# Fitting a minibinder to a cyanobacterial rRNA methylase

The surface this binder covers is mostly helical. One stretch presents a tryptophan among arginine and glutamine side chains, while a neighbouring stretch offers alanines, a leucine and acidic residues. It belongs to an rRNA methylase family protein from Cyanobacteriota, possibly a single domain of it.

Target sequence: MAHQVIGTAFNDHTPCLVVCASLVEKITNQAALCRTCEVLGVNRLVLPEPDDSWEFRKVAVSAQRWQSVEYCAPDQLRQWLWQQQTYTRVALALGVASQPLVNYDFAAKTLLVLGRELTGIPADIEALCDVVLAIPQYGRVESLNVQTAGAIAIYEYNRQWR

Starting binder, 89 residues: DDDDDDDSESARERRRRRRRQIRDLEKLARKIIRLLKSGEISDAAERLRLKLALARVIAQIMRLQGKTFEEFDDALAKILADIQESQNQ

The two are predicted to dock like this:
Amino acid sequence: MAHQVIGTAFNDHTPCLVVCASLVEKITNQAALCRTCEVLGVNRLVLPEPDDSWEFRKVAVSAQRWQSVEYCAPDQLRQWLWQQQTYTRVALALGVASQPLVNYDFAAKTLLVLGRELTGIPADIEALCDVVLAIPQYGRVESLNVQTAGAIAIYEYNRQWR
Amino acid sequence: DDDDDDDSESARERRRRRRRQIRDLEKLARKIIRLLKSGEISDAAERLRLKLALARVIAQIMRLQGKTFEEFDDALAKILADIQESQNQ
């Protein structure tokens, strides 16, 4: 906090977390993220396209009624992400080459980018992010579910800013 | 008429910081390009990581310069093509 004030008097320290799930493909993961974001007070969730299916509603449990949602299809994501200049753009990636989440200090204005379930974040999207984070893995299973990884990152953001 | 030297000095400080950032990032970009062209890095995974790092550095420079997404996309494609051509020789 003090370090962020030194150097510029106009850093807007009002917390604002945007979660970008434009790359998340499975409806159940999108709906679970919607529920998680609403419960944890995420300011905006970005989904690839509208979905009013019973599958979405069953998992979201009415969260879609309250959660602020914006839509951005994957093929528009590069340009959309470039335009988000007021946010620190944080890719939540798989693997060990990334900075660990536990040691990262989130900016007040954070845009969290989640990846595709099987292939993660494409290189061209990752290059448009300011930081690449990973949740350290200690077990034998290949990776966390994307909704679970998102929830962990959202919780850590809230721990720092709420 | 408010004579606000603090606001004017703050603006000059922000411009100086931005210019230093760009210079430092340009130095980093040149170093990565030299490594990729040198032939010293042959491992495919490491080459991919360097290309990602380069892309991120170029994006940071061009955002600081106020460039458009299309300008960035075009510039990055040209830089990567140039690196690829050096590897085909």
């Amino acid at each position: 906090m003090a370090h962020q004030v030194i150097g510029t008097a106009f850093n807007d320290h009002t917390p604002c977390l945007v979660v970008c799930a434009s790359l998340v493909e499975k409806i159940t993961n999108q709906a679970a993220l919607c529920r998680t974001c609403e419960v944890l007070g995420v300011n905006r969730l970005v989904l690839p396209e509208p979905d009013d299916s019973w599958e979405f509603r069953k998992v979201a449990v009415s969260a879609q009624r309250w959660q602020s949602v914006e839509y951005c299809a994957p093929d528009q994501l590069r340009q959309w992400l470039w335009q988000q200049q007021t946010y620190t753009r944080v890719a939540l990636a798989l693997g060990v080459a990334s900075q660990p989440l536990v040691n990262y200090d989130f900016a007040a204005k954070t845009l969290l980018v989640l990846g595709r379930e099987l292939t993660g974040i494409p290189a061209d999207i990752e290059a448009l992010c300011d930081v690449v984070l990973a949740i350290p893995q200690y077990g034998r299973v290949e990776s966390l579910n994307v909704q679970t990884a998102g929830a962990i990152a959202i919780y850590e953001y809230n721990r720092q800013w709420r | 008429d408010d004579d606000d030297d603090d606001d004017s000095e703050s603006a000059r400080e922000r411009r100086r910081r931005r210019r230093r950032q760009i210079r430092d990032l340009e130095k980093l970009a040149r170093k990565i390009i030299r490594l990729l062209k040198s032939g010293e890095i042959s491992d495919a995974a490491e080459r991919l990581r360097l290309k990602l790092a380069l892309a991120r550095v170029i994006a940071q420079i061009m955002r600081l310069q106020g460039k458009t997404f299309e300008e960035f996309d075009d510039a990055l494609a040209k830089i990567l093509a140039d690196i690829q051509e050096s590897q085909n020789q």

At the start, the binder's second helix sets Leu52 against target Ala123, and Arg63 against target Trp82 and Arg89. From its third helix, Phe69 and Phe72 also meet Trp82, while Asp73 forms a salt bridge with target Arg78.

Every structure and change in binding here is computed, and none is measured. Each mutant is made from the best design so far and compared with it, and all mutations are in the binder.

## The contact faces of helices 2 and 3

Problem: Should I prioritize Arg63His when choosing which binders to make?

Solution: No, predicted binding falls. Besides its packing, Arg63 hydrogen-bonds to the backbone of target Leu128 and forms a salt bridge with target Asp130. The histidine mutant cannot be placed confidently on the target. A short, rigid ring may lack the reach this site needs.

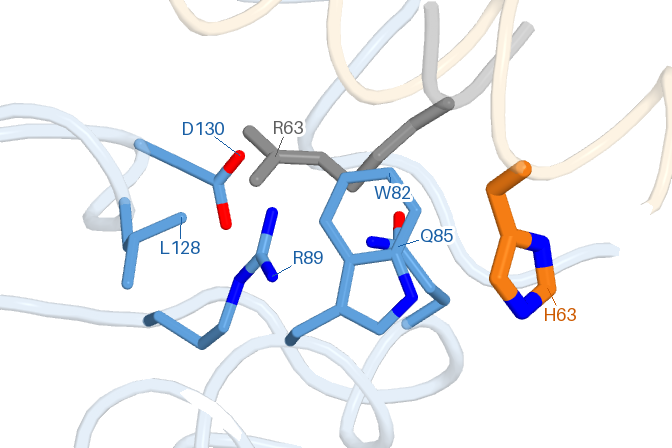
Arg63His near target Trp82, Arg89 and Asp130, with the old side chain gray, the new one orange and target residues blue. Only one of the repeated predictions is pictured each time, with dashes for its possible hydrogen bonds; a bond that most other predictions lack is treated as absent in the text.

Problem: Does Leu52Phe+Phe69Ser favour binding or disfavour it?

Solution: The prediction disfavours it. Leu52 rests on target Ala123, and Phe69 on target Arg78, Gln79 and Trp82, but the mutant has no reliable placement. Extra bulk at 52 or lost hydrophobic surface at 69 could be responsible, and this pair cannot separate them.

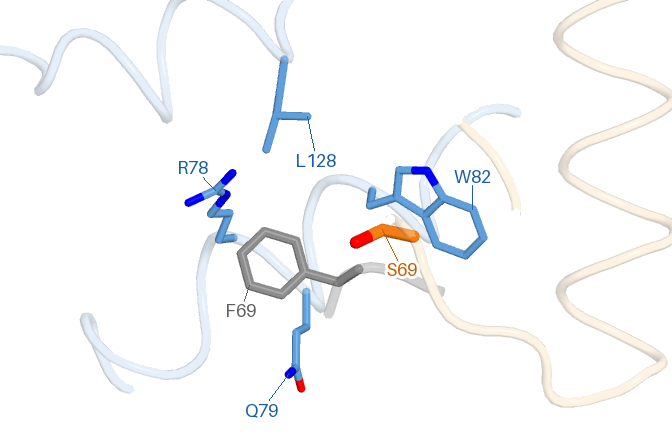
Phe69Ser with target Arg78, Gln79, Trp82 and Leu128.

Problem: Is binding to the target worse or better with Leu52Val?

Solution: Better, as modelled. The binder shifts, and where leucine meets only target Ala123, valine also packs against Glu126 and Ala127. Binder Arg56 gains contact with Ala127 too. The shorter side chain probably lets helix 2 settle closer. Val52 is carried forward.

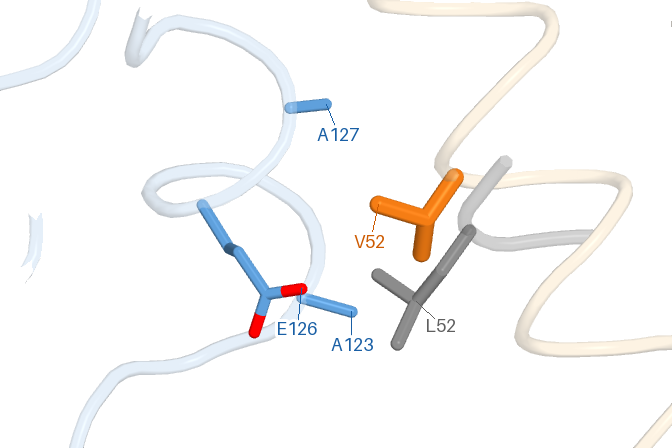
Leu52Val with target Ala123, Glu126 and Ala127.

## Around target Ala123 and Ala127

Problem: Does Leu48Phe hurt binding?

Solution: Yes, it is predicted to. Leu48, in helix 2, only grazes target Ala123, whereas phenylalanine packs against it. But the binder moves, and its Val52 loses target Ala127. The ring seems to gain its contact at the expense of the neighbouring fit.

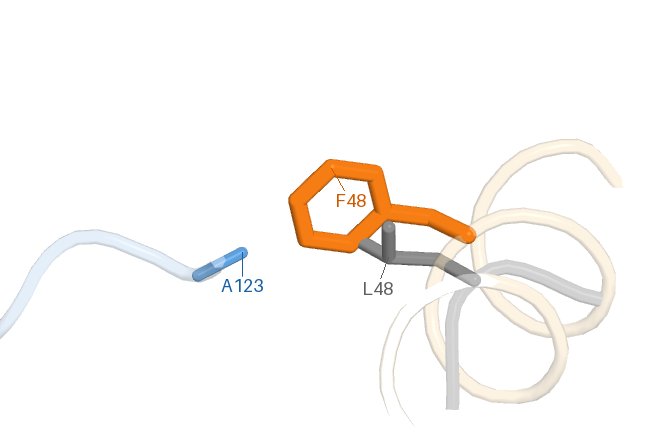
Leu48Phe beside target Ala123.

Problem: How does Ala55Tyr affect the thermodynamic favourability of binding?

Solution: The computed favourability goes down. Ala55, also in helix 2, just brushes target Ala127. Tyrosine reaches target Ala123, Asp124 and Ala127, yet binder Val52 again loses Ala127. There may be too little room between these helices for a large side chain.

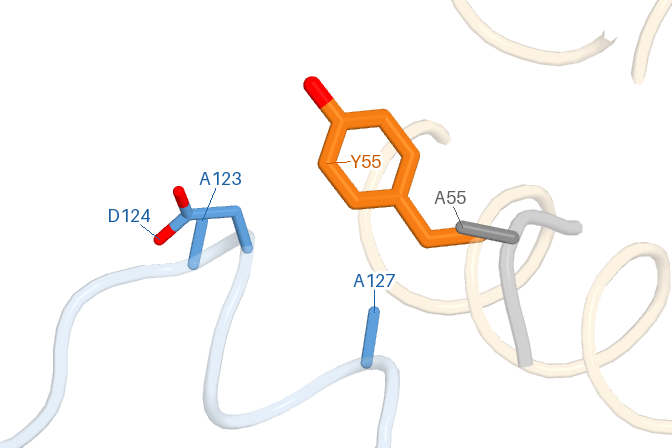
Ala55Tyr with target Ala123, Asp124 and Ala127.

## Beside target Gln79 and Arg89

Problem: Is Glu70Lys worth prioritizing?

Solution: Not particularly, as predicted binding is about the same. Glu70, in helix 3, has only a glancing contact with target Gln79, and lysine holds no steady contact. The binder shifts, but this peripheral charge appears to matter little. Glu70 stays.

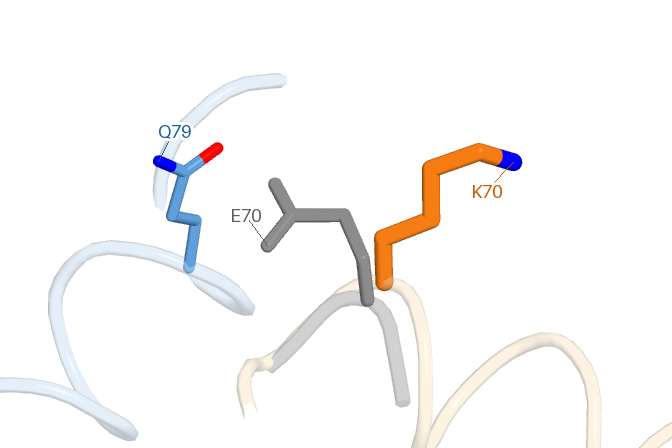
Glu70Lys near target Gln79.

Problem: Is binding favoured or disfavoured by Arg63Met?

Solution: Favoured, in the prediction. In the Val52 design, Arg63 lacks its original salt bridge and packs against target Trp82, Gln85 and Arg89, close to the positive charge of Arg89. Methionine keeps that packing and presumably relieves the repulsion. Unlike histidine, it is also long and flexible. Met63 is kept.

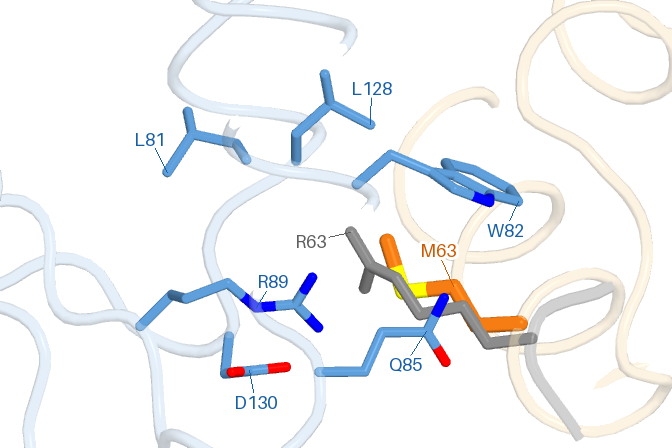
Arg63Met with target Trp82, Gln85, Arg89 and Asp130.

## Helix 2 opposite target Ala127

Problem: With Val52Glu, is binding to the target worse or better?

Solution: Far worse, by prediction. Val52 now sits lightly against target Ala123 and Ala127, and with glutamate no dependable complex emerges. A carboxylate here would probably lose water without finding a partner, and could be repelled by target Glu126.

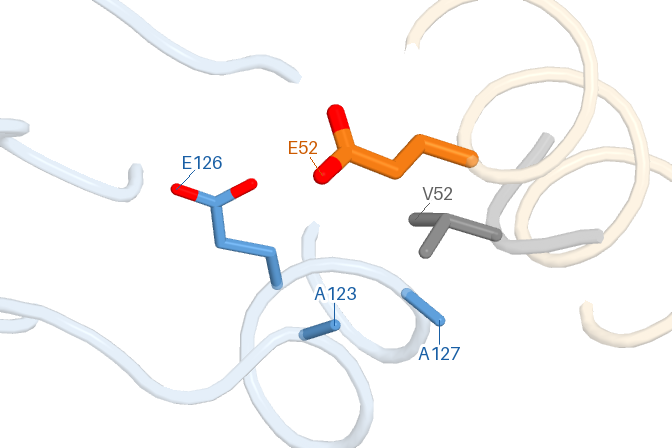
Val52Glu with target Ala123, Glu126 and Ala127.

Problem: Does Ala55Arg harm binding?

Solution: Yes, the predicted loss is large. Alanine's faint contact with target Ala127 gives way to a binder with no trustworthy position. Arginine might seem suited to the acidic residues nearby, but together with the tyrosine result, this suggests that position 55 needs to stay small.

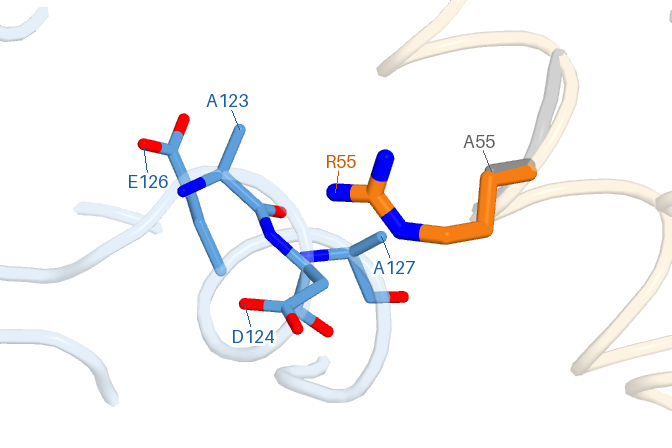
Ala55Arg laid onto the earlier design's pose, with target Ala123, Asp124, Glu126 and Ala127.

## Around target Arg78 and Trp82

Problem: What does Phe69Leu+Asp73Asn do to the favourability of binding?

Solution: It is essentially unaffected in the model. Leucine packs against target Arg78, Gln79 and Trp82 as phenylalanine does, while asparagine replaces the salt bridge to Arg78 with a hydrogen bond. Binder Arg56 loses its hydrogen bond to the backbone of target Cys129, and binder Phe72 loses target Leu128. The pair is not adopted.

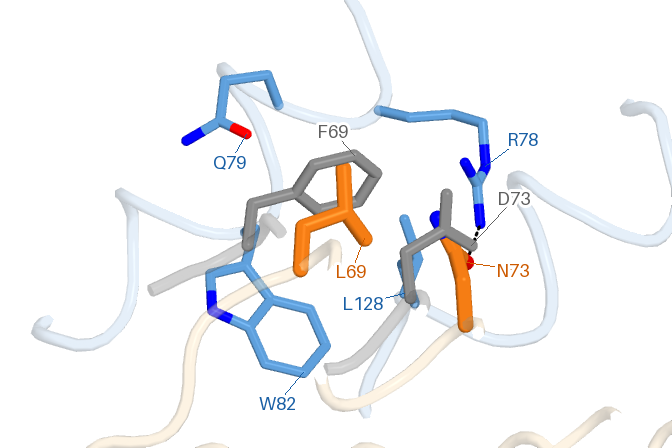
Phe69Leu+Asp73Asn with target Arg78, Gln79, Trp82 and Leu128.

Problem: Should Thr68Tyr be a priority to make?

Solution: No, predicted binding falls sharply. Thr68 lies in the loop between helices 2 and 3, at the edge of target Trp82. With tyrosine, the binder's placement becomes uncertain. The ring may crowd the tryptophan or disturb the turn, though the contacts do not settle this.

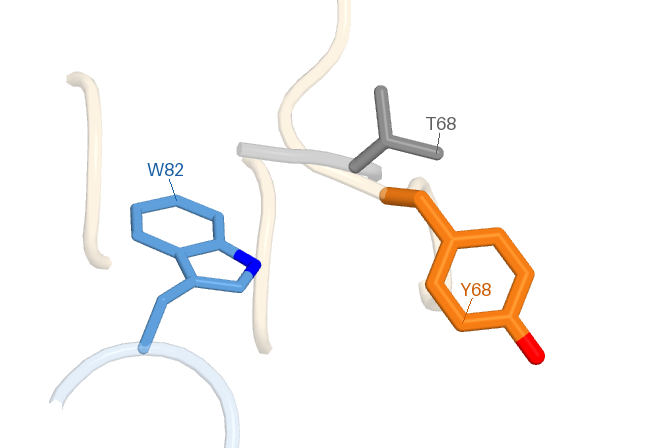
Thr68Tyr laid onto the earlier design's pose, beside target Trp82.

Problem: Does Phe69Leu on its own favour binding or disfavour it?

Solution: It favours predicted binding, and is carried forward. Leucine retains target Arg78, Gln79 and Trp82, while binder Arg56 loses its hydrogen bond to target Cys129, so the contacts alone do not explain the gain. The comparison with Phe69Leu+Asp73Asn is more informative: asparagine erases the benefit, suggesting that Asp73's salt bridge is worth keeping.

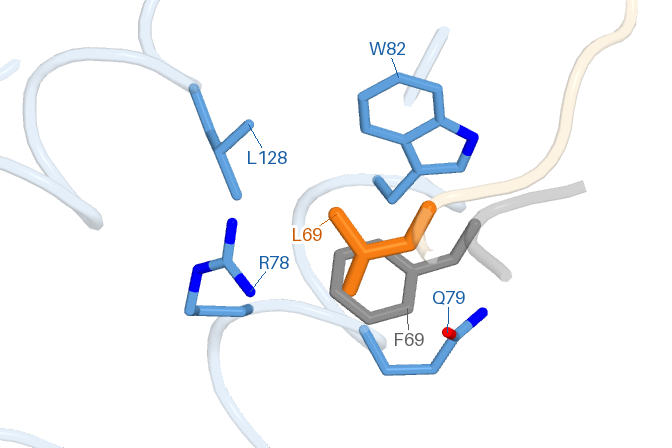
Phe69Leu with target Arg78, Gln79, Trp82 and Leu128.

Problem: Is binding worse or better with Met63Arg+Thr68Pro?

Solution: It is computed to be worse. Arginine forms a salt bridge with target Asp130, but loses methionine's contact with Gln85 and again puts positive charge near Arg89. Proline, like threonine, only skims target Trp82. The result fits the earlier preference for methionine, although proline's effect on the loop could contribute.

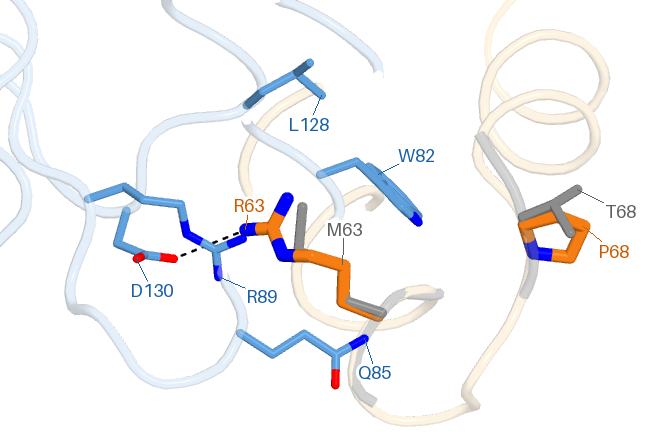
Met63Arg+Thr68Pro with target Trp82, Gln85, Arg89 and Asp130.

Problem: Does Leu28Glu+Phe72Tyr hurt binding?

Solution: No, it is predicted to help, and both mutations are kept. Phe72 at this stage packs against target Trp82, and tyrosine reaches Leu128 as well. Position 28, in helix 1, has no lasting target contact as either residue. The broader aromatic packing is a plausible cause, but neither mutation is tested alone.

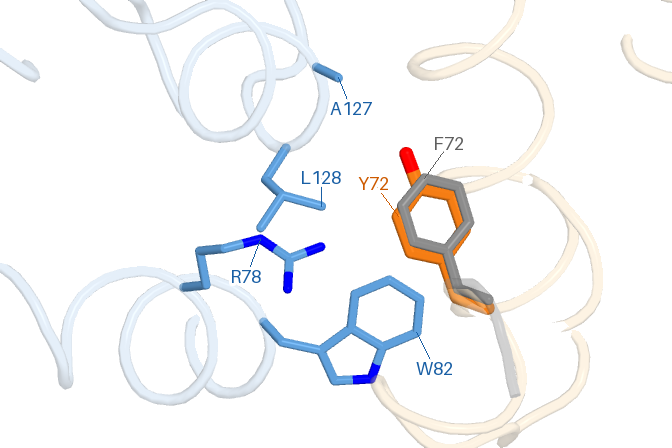
Phe72Tyr with target Arg78, Trp82, Ala127 and Leu128.

Problem: How does the favourability of binding respond to Met62Phe?

Solution: It stays about level in the prediction. Both side chains pack from helix 2 against target Trp82, and the ring finds no new partner. Either hydrophobic residue seems adequate, and Met62 remains.

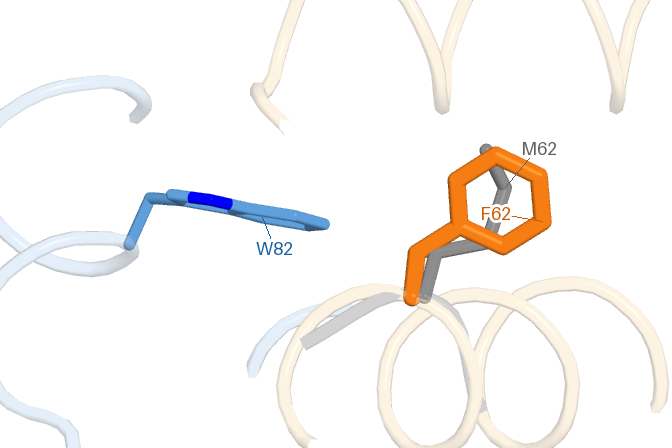
Met62Phe beside target Trp82.

## Helix 1 and the N-terminus

Problem: Should I prioritize Glu26Gln?

Solution: There is no particular reason to, since expected binding is essentially unchanged. Neither side chain at this helix 1 position holds a contact with the target, which probably explains why the charge is dispensable. Glu26 stays.

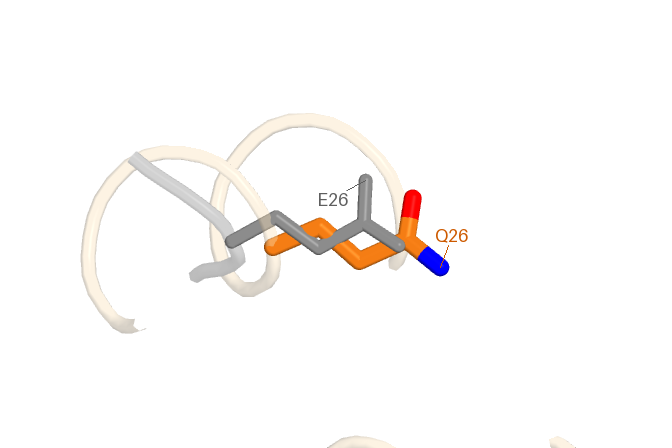
Glu26Gln, with no target residue close enough to be drawn.

Problem: Is Asp1Ala favourable or unfavourable for binding?

Solution: Neither, the prediction suggests. At the tip of the binder's acidic tail, neither aspartate nor alanine engages the target consistently, so there is little to gain or lose. Asp1 stays.

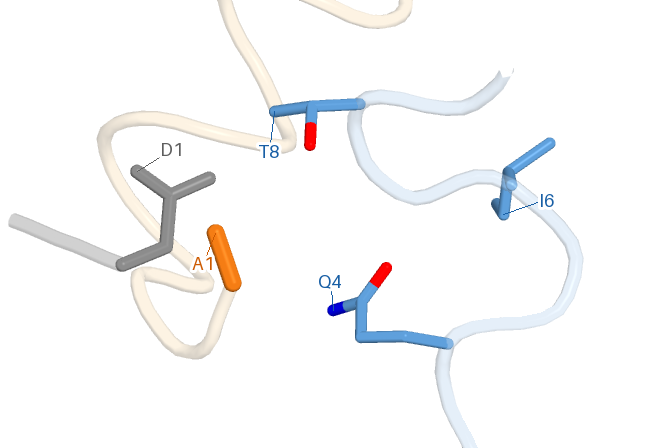
Asp1Ala with target Gln4, Ile6 and Thr8.

## The whole interface

The best design overall carries Leu28Glu+Leu52Val+Arg63Met+Phe69Leu+Phe72Tyr. It is predicted to bind far better than the starting design, and its interface is modelled with confidence.

Final sequence: DDDDDDDSESARERRRRRRRQIRDLEKEARKIIRLLKSGEISDAAERLRLKVALARVIAQIMMLQGKTLEEYDDALAKILADIQESQNQ

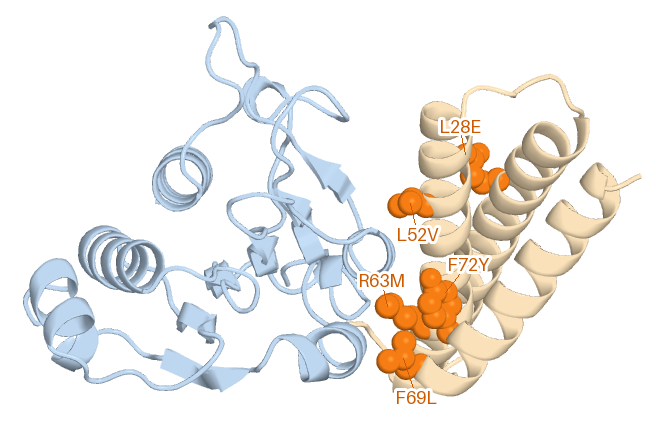
The final complex, with the target pale blue, the binder pale orange and side chains that differ from the start as orange spheres.

Above all, the predictions favour hydrophobic packing around target Trp82. Binder Met62, Met63, Leu69 and Tyr72 surround it, and the backbone of binder Lys67 hydrogen-bonds to it. Position 63 does best with a long, flexible, uncharged side chain. Leucine is preferred to phenylalanine at 69, methionine and phenylalanine both serve at 62, and an aromatic at 72 can extend to target Leu128.

Charged pairs flank this cluster. Binder Asp73 meets target Arg78, and the comparisons favour keeping it acidic. Binder Arg56, never itself mutated, ends up forming a salt bridge with target Glu126, packing against Ala127 and hydrogen-bonding to the backbone of Cys129.

Opposite target Ala123 to Ala127, the predictions favour compact nonpolar residues: valine at 52, which finally rests on target Glu126, and alanine at 55. They argue against aromatic rings at 48, 55 and 68, glutamate at 52, arginine at 55, and histidine or a positive charge at 63.